# Tuning a minibinder against a PTS EIIA type-2 domain

The target is a PTS EIIA type-2 domain-containing protein from Companilactobacillus.

Target sequence: MKLTNENVFTNIYLPNANEIQILSTISQVIADKLGINEQEIKSGFLAREAAGSTAFGGKVAIPHANSSDIDEPNIFIMTFDDDINWNSSDDQPVNVVIALIMPRNSHEKDYHYIVKNLREELTNQDIVDKFQNNLDNPDTLVQLVEDSIAQKSTN

Starting binder: MNFDKDISEEAIKLYEKLRKAIRQFFEARGLDADENFDEFLDDGGEETQKFKRQLKRILKKIIKQ

Predicted starting complex, target first:
Amino acid sequence: MKLTNENVFTNIYLPNANEIQILSTISQVIADKLGINEQEIKSGFLAREAAGSTAFGGKVAIPHANSSDIDEPNIFIMTFDDDINWNSSDDQPVNVVIALIMPRNSHEKDYHYIVKNLREELTNQDIVDKFQNNLDNPDTLVQLVEDSIAQKSTN
Amino acid sequence: MNFDKDISEEAIKLYEKLRKAIRQFFEARGLDADENFDEFLDDGGEETQKFKRQLKRILKKIIKQ
Repeated sequence: MKLTNENVFTNIYLPNANEIQILSTISQVIADKLGINEQEIKSGFLAREAAGSTAFGGKVAIPHANSSDIDEPNIFIMTFDDDINWNSSDDQPVNVVIALIMPRNSHEKDYHYIVKNLREELTNQDIVDKFQNNLDNPDTLVQLVEDSIAQKSTN
Repeated sequence: MNFDKDISEEAIKLYEKLRKAIRQFFEARGLDADENFDEFLDDGGEETQKFKRQLKRILKKIIKQ
């Protein structure tokens, strides 16, 4: 699993954006950074979001897609100056996007626990507050996401 | 960081068409799309491949916007 400060983009200015615009933009950024097929991950992000909003709560969206061009999960963190009007079932605004790219051709155990663990941790207001207080701090954002995926809870 | 803002009203319409197609596919099988979509992507079955081609056609139109 790859998540470093180089995968973090803070204080993005994109007023009046919606989830379609964000998914299209992050696909371009991620594909350029990783040297992977943009159209594959853009299609994956849009299709997954269309199946059900990945804005599960805590002002965070967790879009995810598969790529044929990687061999391990890659995580990107984006924060935004303004709340994004993300079309979620809960009508929650979003200012943090945690994008997950998963290998398509792996027989390894599914990586869906990453999304599940992040989603569960984001029901904890203390965790949500930590994200909101660190929107401009790449090191802390990386640590928060890593700790949330590792999830210490016995639930 | 600066992002290109380039989403047309046609792209929005096509996205709603995509949502409807996915919902209809899973509902016809008694399944919830949100709960089953990730596993569905890993499925190589013939019926799944036909549906993926349908989605690909819609997605291509959205991407061209």

Every structure and outcome here is a computer prediction, and none has been confirmed by experiment.

## Asp4Ser

Is the Asp4Ser variant predicted to bind more strongly?

Prediction: No, it appears comparable. In the binder's opening loop, Asp4 only grazes target Thr25, and serine only grazes Gln21. The starting design remains the incumbent.

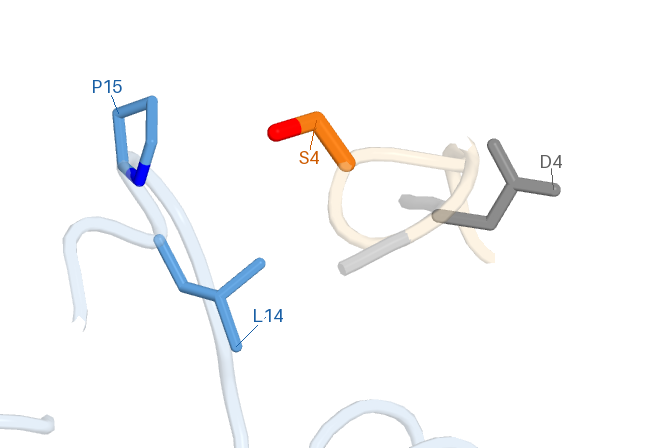
Asp4Ser near target Leu14 and Pro15, with the old side chain gray, the new one orange and target residues blue. Dashes in these pictures mark polar contacts in a single prediction; a bond that most other predictions lack is treated as absent in the text.

## Ala33Leu

Would Ala33Leu be expected to raise or lower binding?

Prediction: Lower it sharply. Ala33, in the binder's second helix, rests against target Ala51. With leucine the model finds no reliable complex, perhaps because the larger side chain has no room.

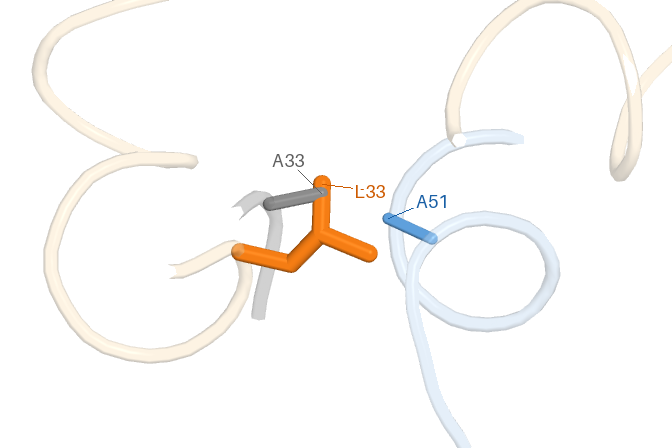
Ala33Leu beside target Ala51.

## Ala33Asn

What's the verdict on Ala33Asn?

Prediction: Unfavorable, with weaker binding. Asparagine still touches target Ala51, but neighboring binder Asp34 loses its backbone hydrogen bond to that residue. Both replacements suggest that this close approach suits a small side chain.

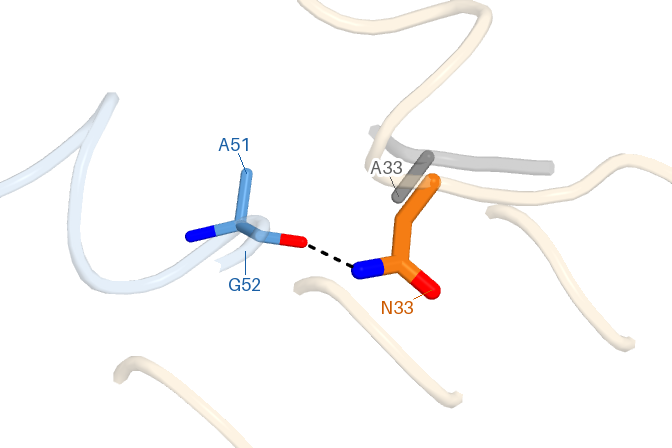
Ala33Asn with target Ala51 and Gly52.

## Asp6Glu

How does Asp6Glu affect binding?

Prediction: Binding improves. Either loop residue merely brushes target Gln21, so the benefit may be indirect: binder Tyr15 gains a hydrogen bond to the backbone of target Leu46, and binder Arg19 gains one to Ser88. This becomes the incumbent.

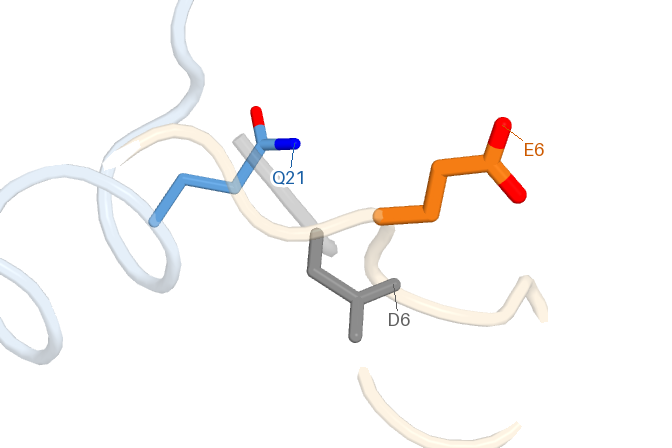
Asp6Glu near target Gln21.

## Tyr15Met + Ile22Tyr + Ile62Lys

What's the likely effect of Tyr15Met + Ile22Tyr + Ile62Lys?

Prediction: A large loss, with no dependable bound arrangement. In the incumbent's first helix, Tyr15 lies against target Glu19, Ile20, Leu46 and Ala50, while Ile22 covers Ala50 and Ala51. Ile62, in the third helix, skims Leu46. No single change can be blamed.

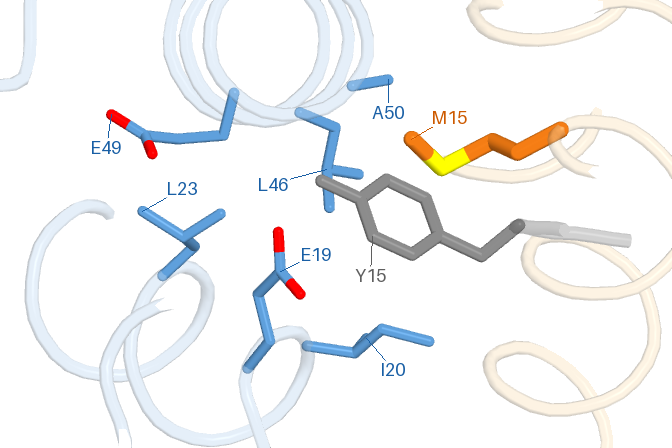
Tyr15Met, overlaid on the earlier design's pose, with target Glu19, Ile20, Leu46 and Ala50.

## Tyr15Ile

Is Tyr15Ile a help, a hindrance or neither?

Prediction: Neither, really. Isoleucine keeps only the contact with target Ile20, giving up tyrosine's other packing and its hydrogen bonds. The contacts don't explain why this costs so little. Tyr15 stays.

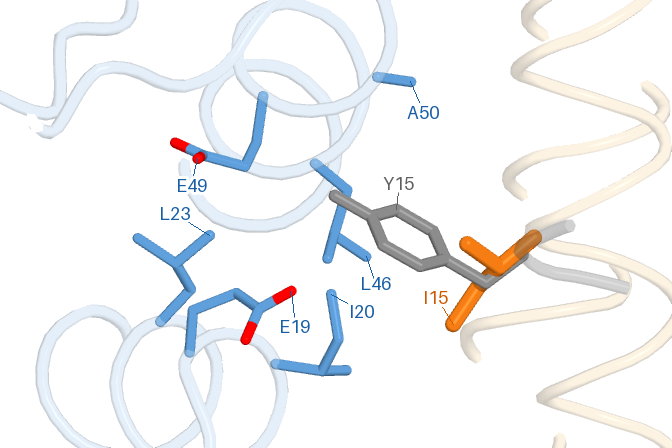
Tyr15Ile among target Glu19, Ile20, Leu46 and Ala50.

## Leu18Ala

Is Leu18Ala predicted to bind more strongly?

Prediction: No, far more weakly. Leu18, in the first helix, presses on target Ala50, which alanine hardly reaches. Binder Tyr15 also loses its hold on target Glu19. Leucine's nonpolar bulk probably helps seat the whole helix.

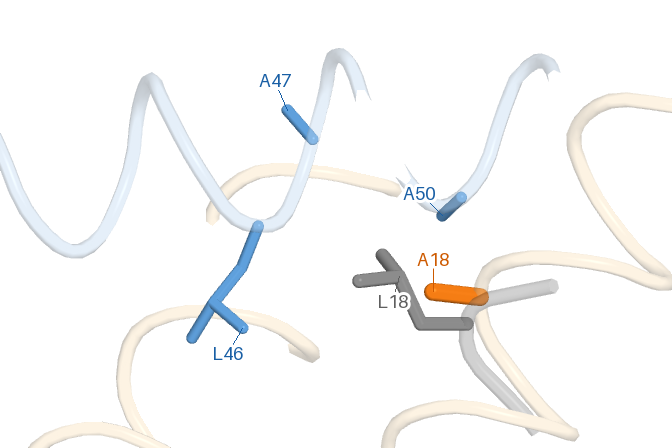
Leu18Ala facing target Leu46, Ala47 and Ala50.

## Ile7Pro + Tyr15Phe + Ile22Leu

Should Ile7Pro + Tyr15Phe + Ile22Leu raise or lower binding?

Prediction: Raise it, most likely. Pro7, in the loop, adds target Ile20 to the existing Gln21 contact. Phe15 gives up tyrosine's hydrogen bonds but packs against Ile20, Leu46, Glu49 and Ala50. Leu22 reaches Ala47 as well as Ala50 and Ala51. Better nonpolar fit may explain the gain, though the credit can't be divided. All three enter the incumbent.

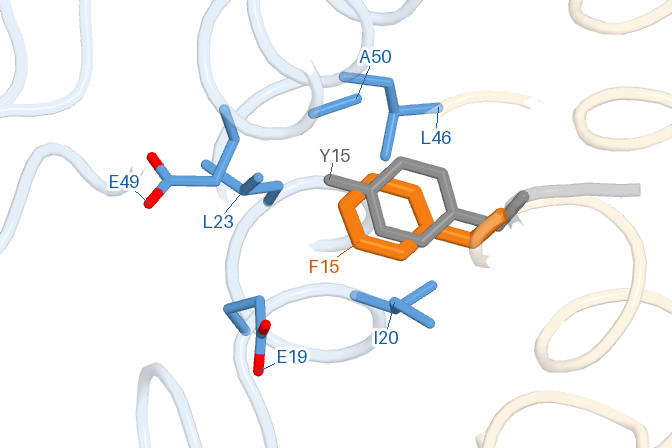
Tyr15Phe with target Ile20, Leu46, Glu49 and Ala50.

## Phe37Tyr

What's the verdict on Phe37Tyr?

Prediction: Indifferent, with no real change. Both rings, on the second helix, lie against target Ala47, Arg48 and Ala51. Tyrosine adds a hydrogen bond to the Arg48 backbone without evident benefit, so Phe37 stays.

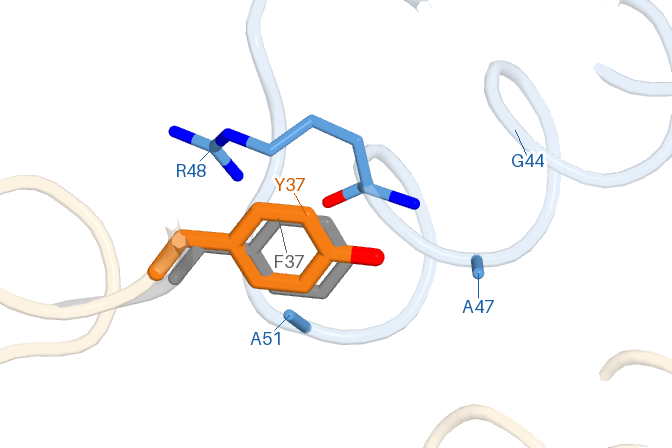
Phe37Tyr against target Ala47, Arg48 and Ala51.

## Phe3Leu + Arg19His + Asp34Gln

How does Phe3Leu + Arg19His + Asp34Gln affect binding?

Prediction: Binding suffers badly. Binder Phe3 fills a largely nonpolar patch including target Ile12, Leu14, Ile22 and Phe80, whereas leucine touches only Leu14 and Gln21. His19 loses arginine's salt bridge to target Glu19, and Gln34 loses aspartate's bridges to Arg48 and Arg119. New hydrogen bonds to the target backbone apparently don't compensate, and any of these losses could matter.

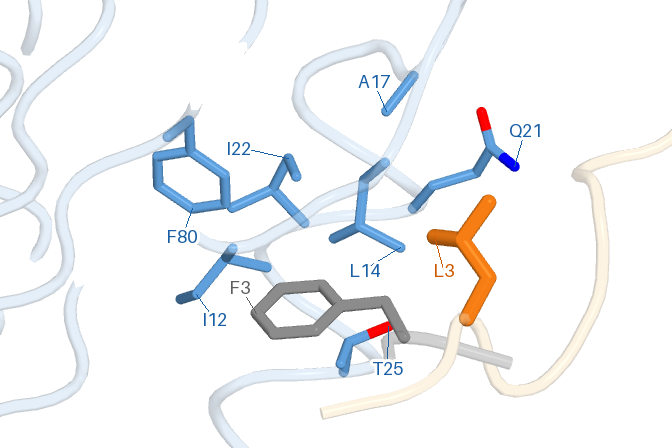
Phe3Leu with target Ile12, Leu14, Ile22 and Phe80.

## Asp4Tyr + Phe15Leu + Arg19Ile

What's the likely effect of Asp4Tyr + Phe15Leu + Arg19Ile?

Prediction: A steep loss, and no credible complex emerges. Binder Asp4 has little contact to lose, but the variant also removes Phe15's ring from target Ile20 and Leu46, and Arg19's charge from target Glu19. Their separate effects are unknown.

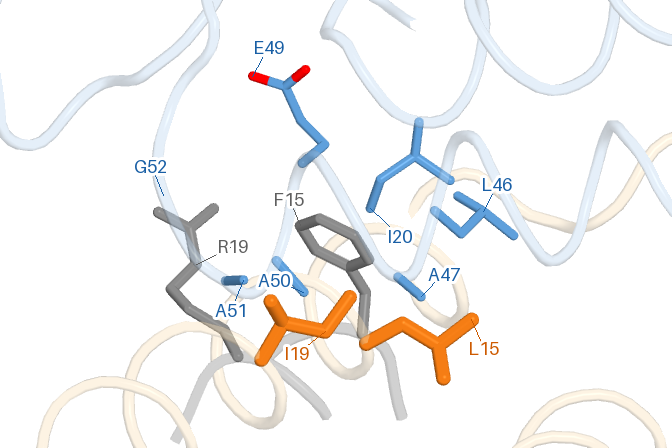
Phe15Leu and Arg19Ile, overlaid on the earlier design's pose, with target Ile20, Leu46, Glu49 and Ala50.

## Leu22Asn

Is Leu22Asn a help, a hindrance or neither?

Prediction: A major hindrance, leaving the binder without a convincing placement. Leu22 covers target Ala47, Ala50 and Ala51. Their methyl groups offer an amide no hydrogen bonds, so burying asparagine there is probably costly.

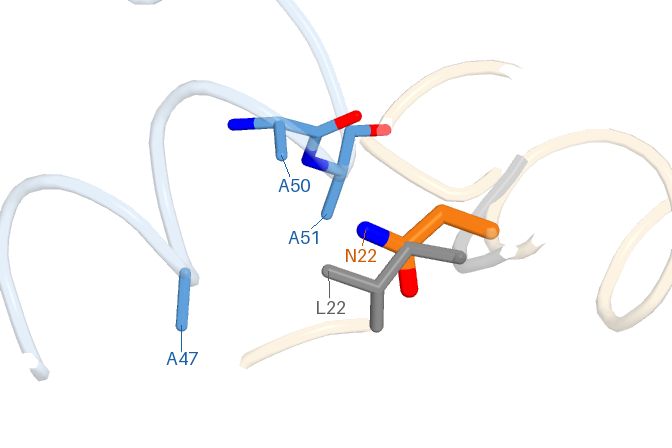
Leu22Asn over target Ala47, Ala50 and Ala51.

## Ile63Ala

Is Ile63Ala predicted to bind more strongly?

Prediction: No, it appears comparable. Ile63, near the binder's end, leans on target Lys42, while alanine only grazes Lys42 and Gln39. This edge contact seems dispensable, but the incumbent keeps isoleucine.

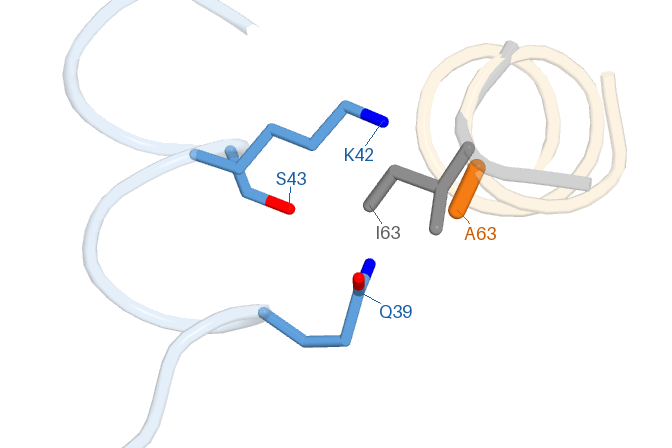
Ile63Ala near target Gln39, Lys42 and Ser43.

## Asp4Ser on the current incumbent

Would Asp4Ser now be expected to raise or lower binding?

Prediction: Raise it, most likely. Where aspartate brushes target Gln21, Ser4 settles against Ser24 and forms hydrogen bonds with Gln21 and Thr25 that involve backbone atoms. The same change was neutral earlier, so the intervening changes, perhaps Glu6 or Pro7, may have repositioned the loop. Ser4 joins the incumbent.

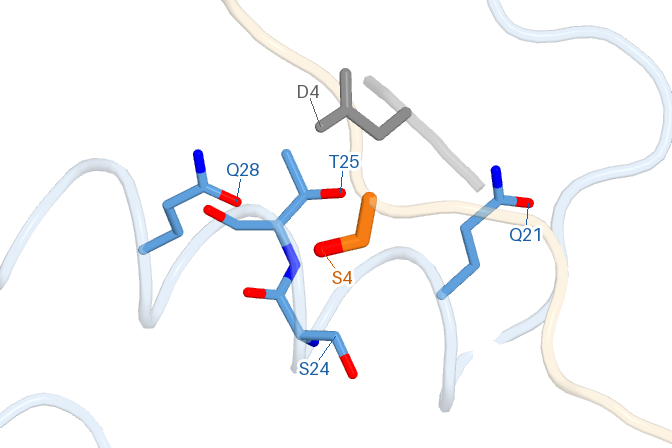
Asp4Ser with target Gln21, Ser24 and Thr25.

## Ser4Asp + Ile12Glu + Ile63Ala

What's the verdict on Ser4Asp + Ile12Glu + Ile63Ala?

Prediction: Very unfavorable, with much weaker binding. Asp4 loses serine's hydrogen bonds, and Ala63 pulls back from target Gln39, Lys42 and Ser43. Binder Glu12, in the first helix, gains a hydrogen bond to target Asn18 but puts a charge against nonpolar Ile20. Ile63Ala was harmless alone, so suspicion falls on the other two.

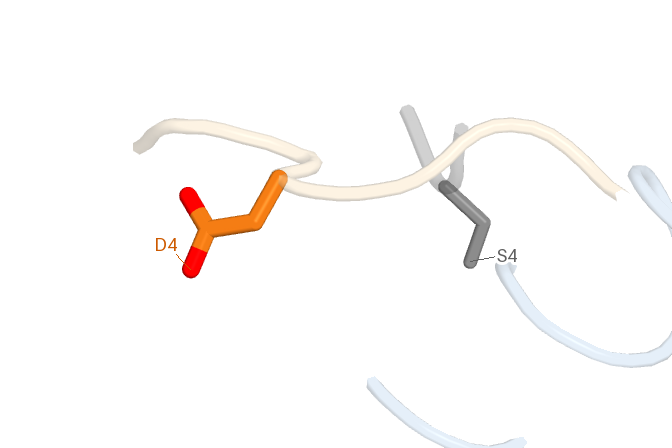
Ser4Asp, with the old binder overlaid on the new pose and no target residue close enough to draw.

## Leu22Phe

How does Leu22Phe affect binding?

Prediction: Binding is essentially unaltered. Phenylalanine covers the same target Ala47, Ala50 and Ala51. Given the asparagine result, nonpolar character seems to matter more here than exact size. Leu22 stays.

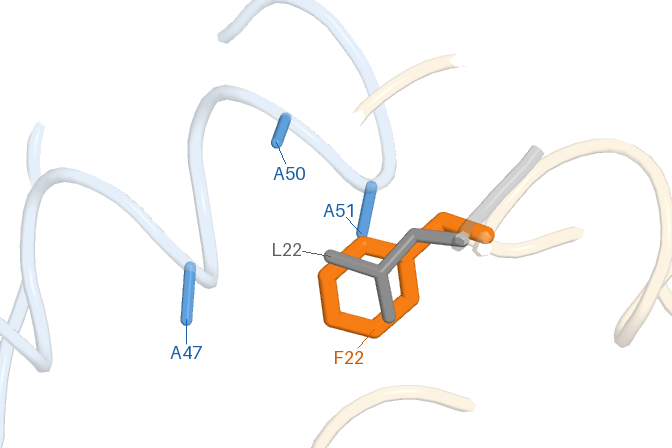
Leu22Phe over target Ala47, Ala50 and Ala51.

## Phe15Met

What's the likely effect of Phe15Met?

Prediction: A loss in binding. Methionine keeps target Ile20, Leu46, Glu49 and Ala50 but lets go of Glu19, and binder Arg19 loses its hydrogen bond to Asn87. A flexible chain may seat less firmly, although isoleucine's earlier tolerance suggests a ring isn't essential.

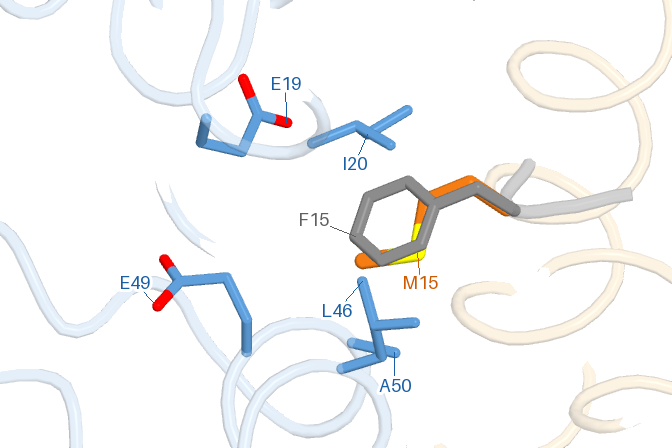
Phe15Met among target Glu19, Ile20, Leu46, Glu49 and Ala50.

## Arg23Gly

Is Arg23Gly a help, a hindrance or neither?

Prediction: Neither, really. Arg23, in the first helix, hydrogen bonds to the backbone of target Ala50, and glycine makes no lasting contact. That bond appears expendable, and the incumbent stands.

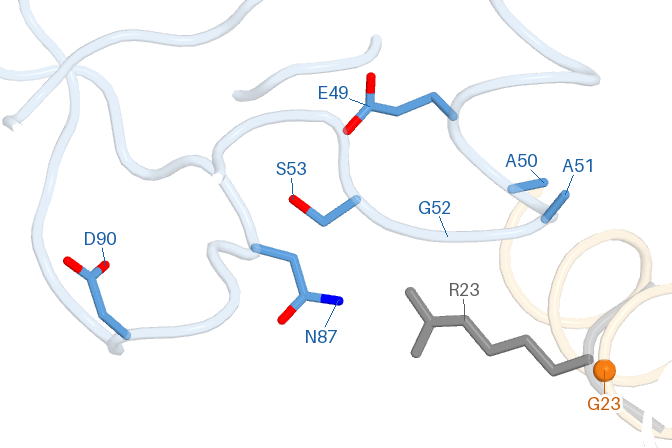
Arg23Gly near target Ala50, Ala51 and Gly52.

## The final design

The best design carries Asp4Ser + Asp6Glu + Ile7Pro + Tyr15Phe + Ile22Leu. It has a confidently modelled interface and is predicted to bind far better than the start.

Final binder: MNFSKEPSEEAIKLFEKLRKALRQFFEARGLDADENFDEFLDDGGEETQKFKRQLKRILKKIIKQ

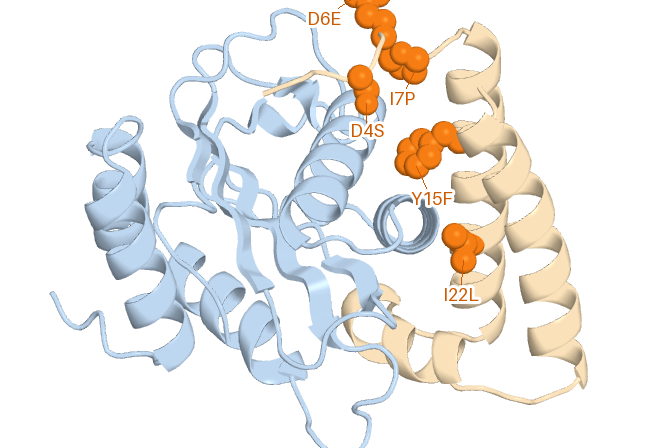
The final complex, with the target pale blue, the binder pale orange and the changed side chains as orange spheres.

## What this target wants

The predictions favor nonpolar cover for the target helix bearing Leu46, Ala47, Ala50 and Ala51. On the binder, that means leucine at 18, leucine or phenylalanine at 22, phenylalanine or tyrosine at 37, and a small alanine at 33. Phenylalanine at 15 links this surface to target Ile20.

In the opening loop, the favored design lays Phe3 against target Ile12 and Leu14, and Ser4 helps when accompanied by the earlier gains, including Glu6 and Pro7. Binder Arg19 pairs with target Glu19, and Asp34 with Arg48 and Arg119. These charges and Phe3 look worth keeping, though none was changed alone.

The predictions argue against enlarging 33, trimming 18 to alanine, making 22 polar or putting methionine at 15. Side chains at 23 and 63 appear to matter little, and an extra hydrogen bond does not by itself promise a gain.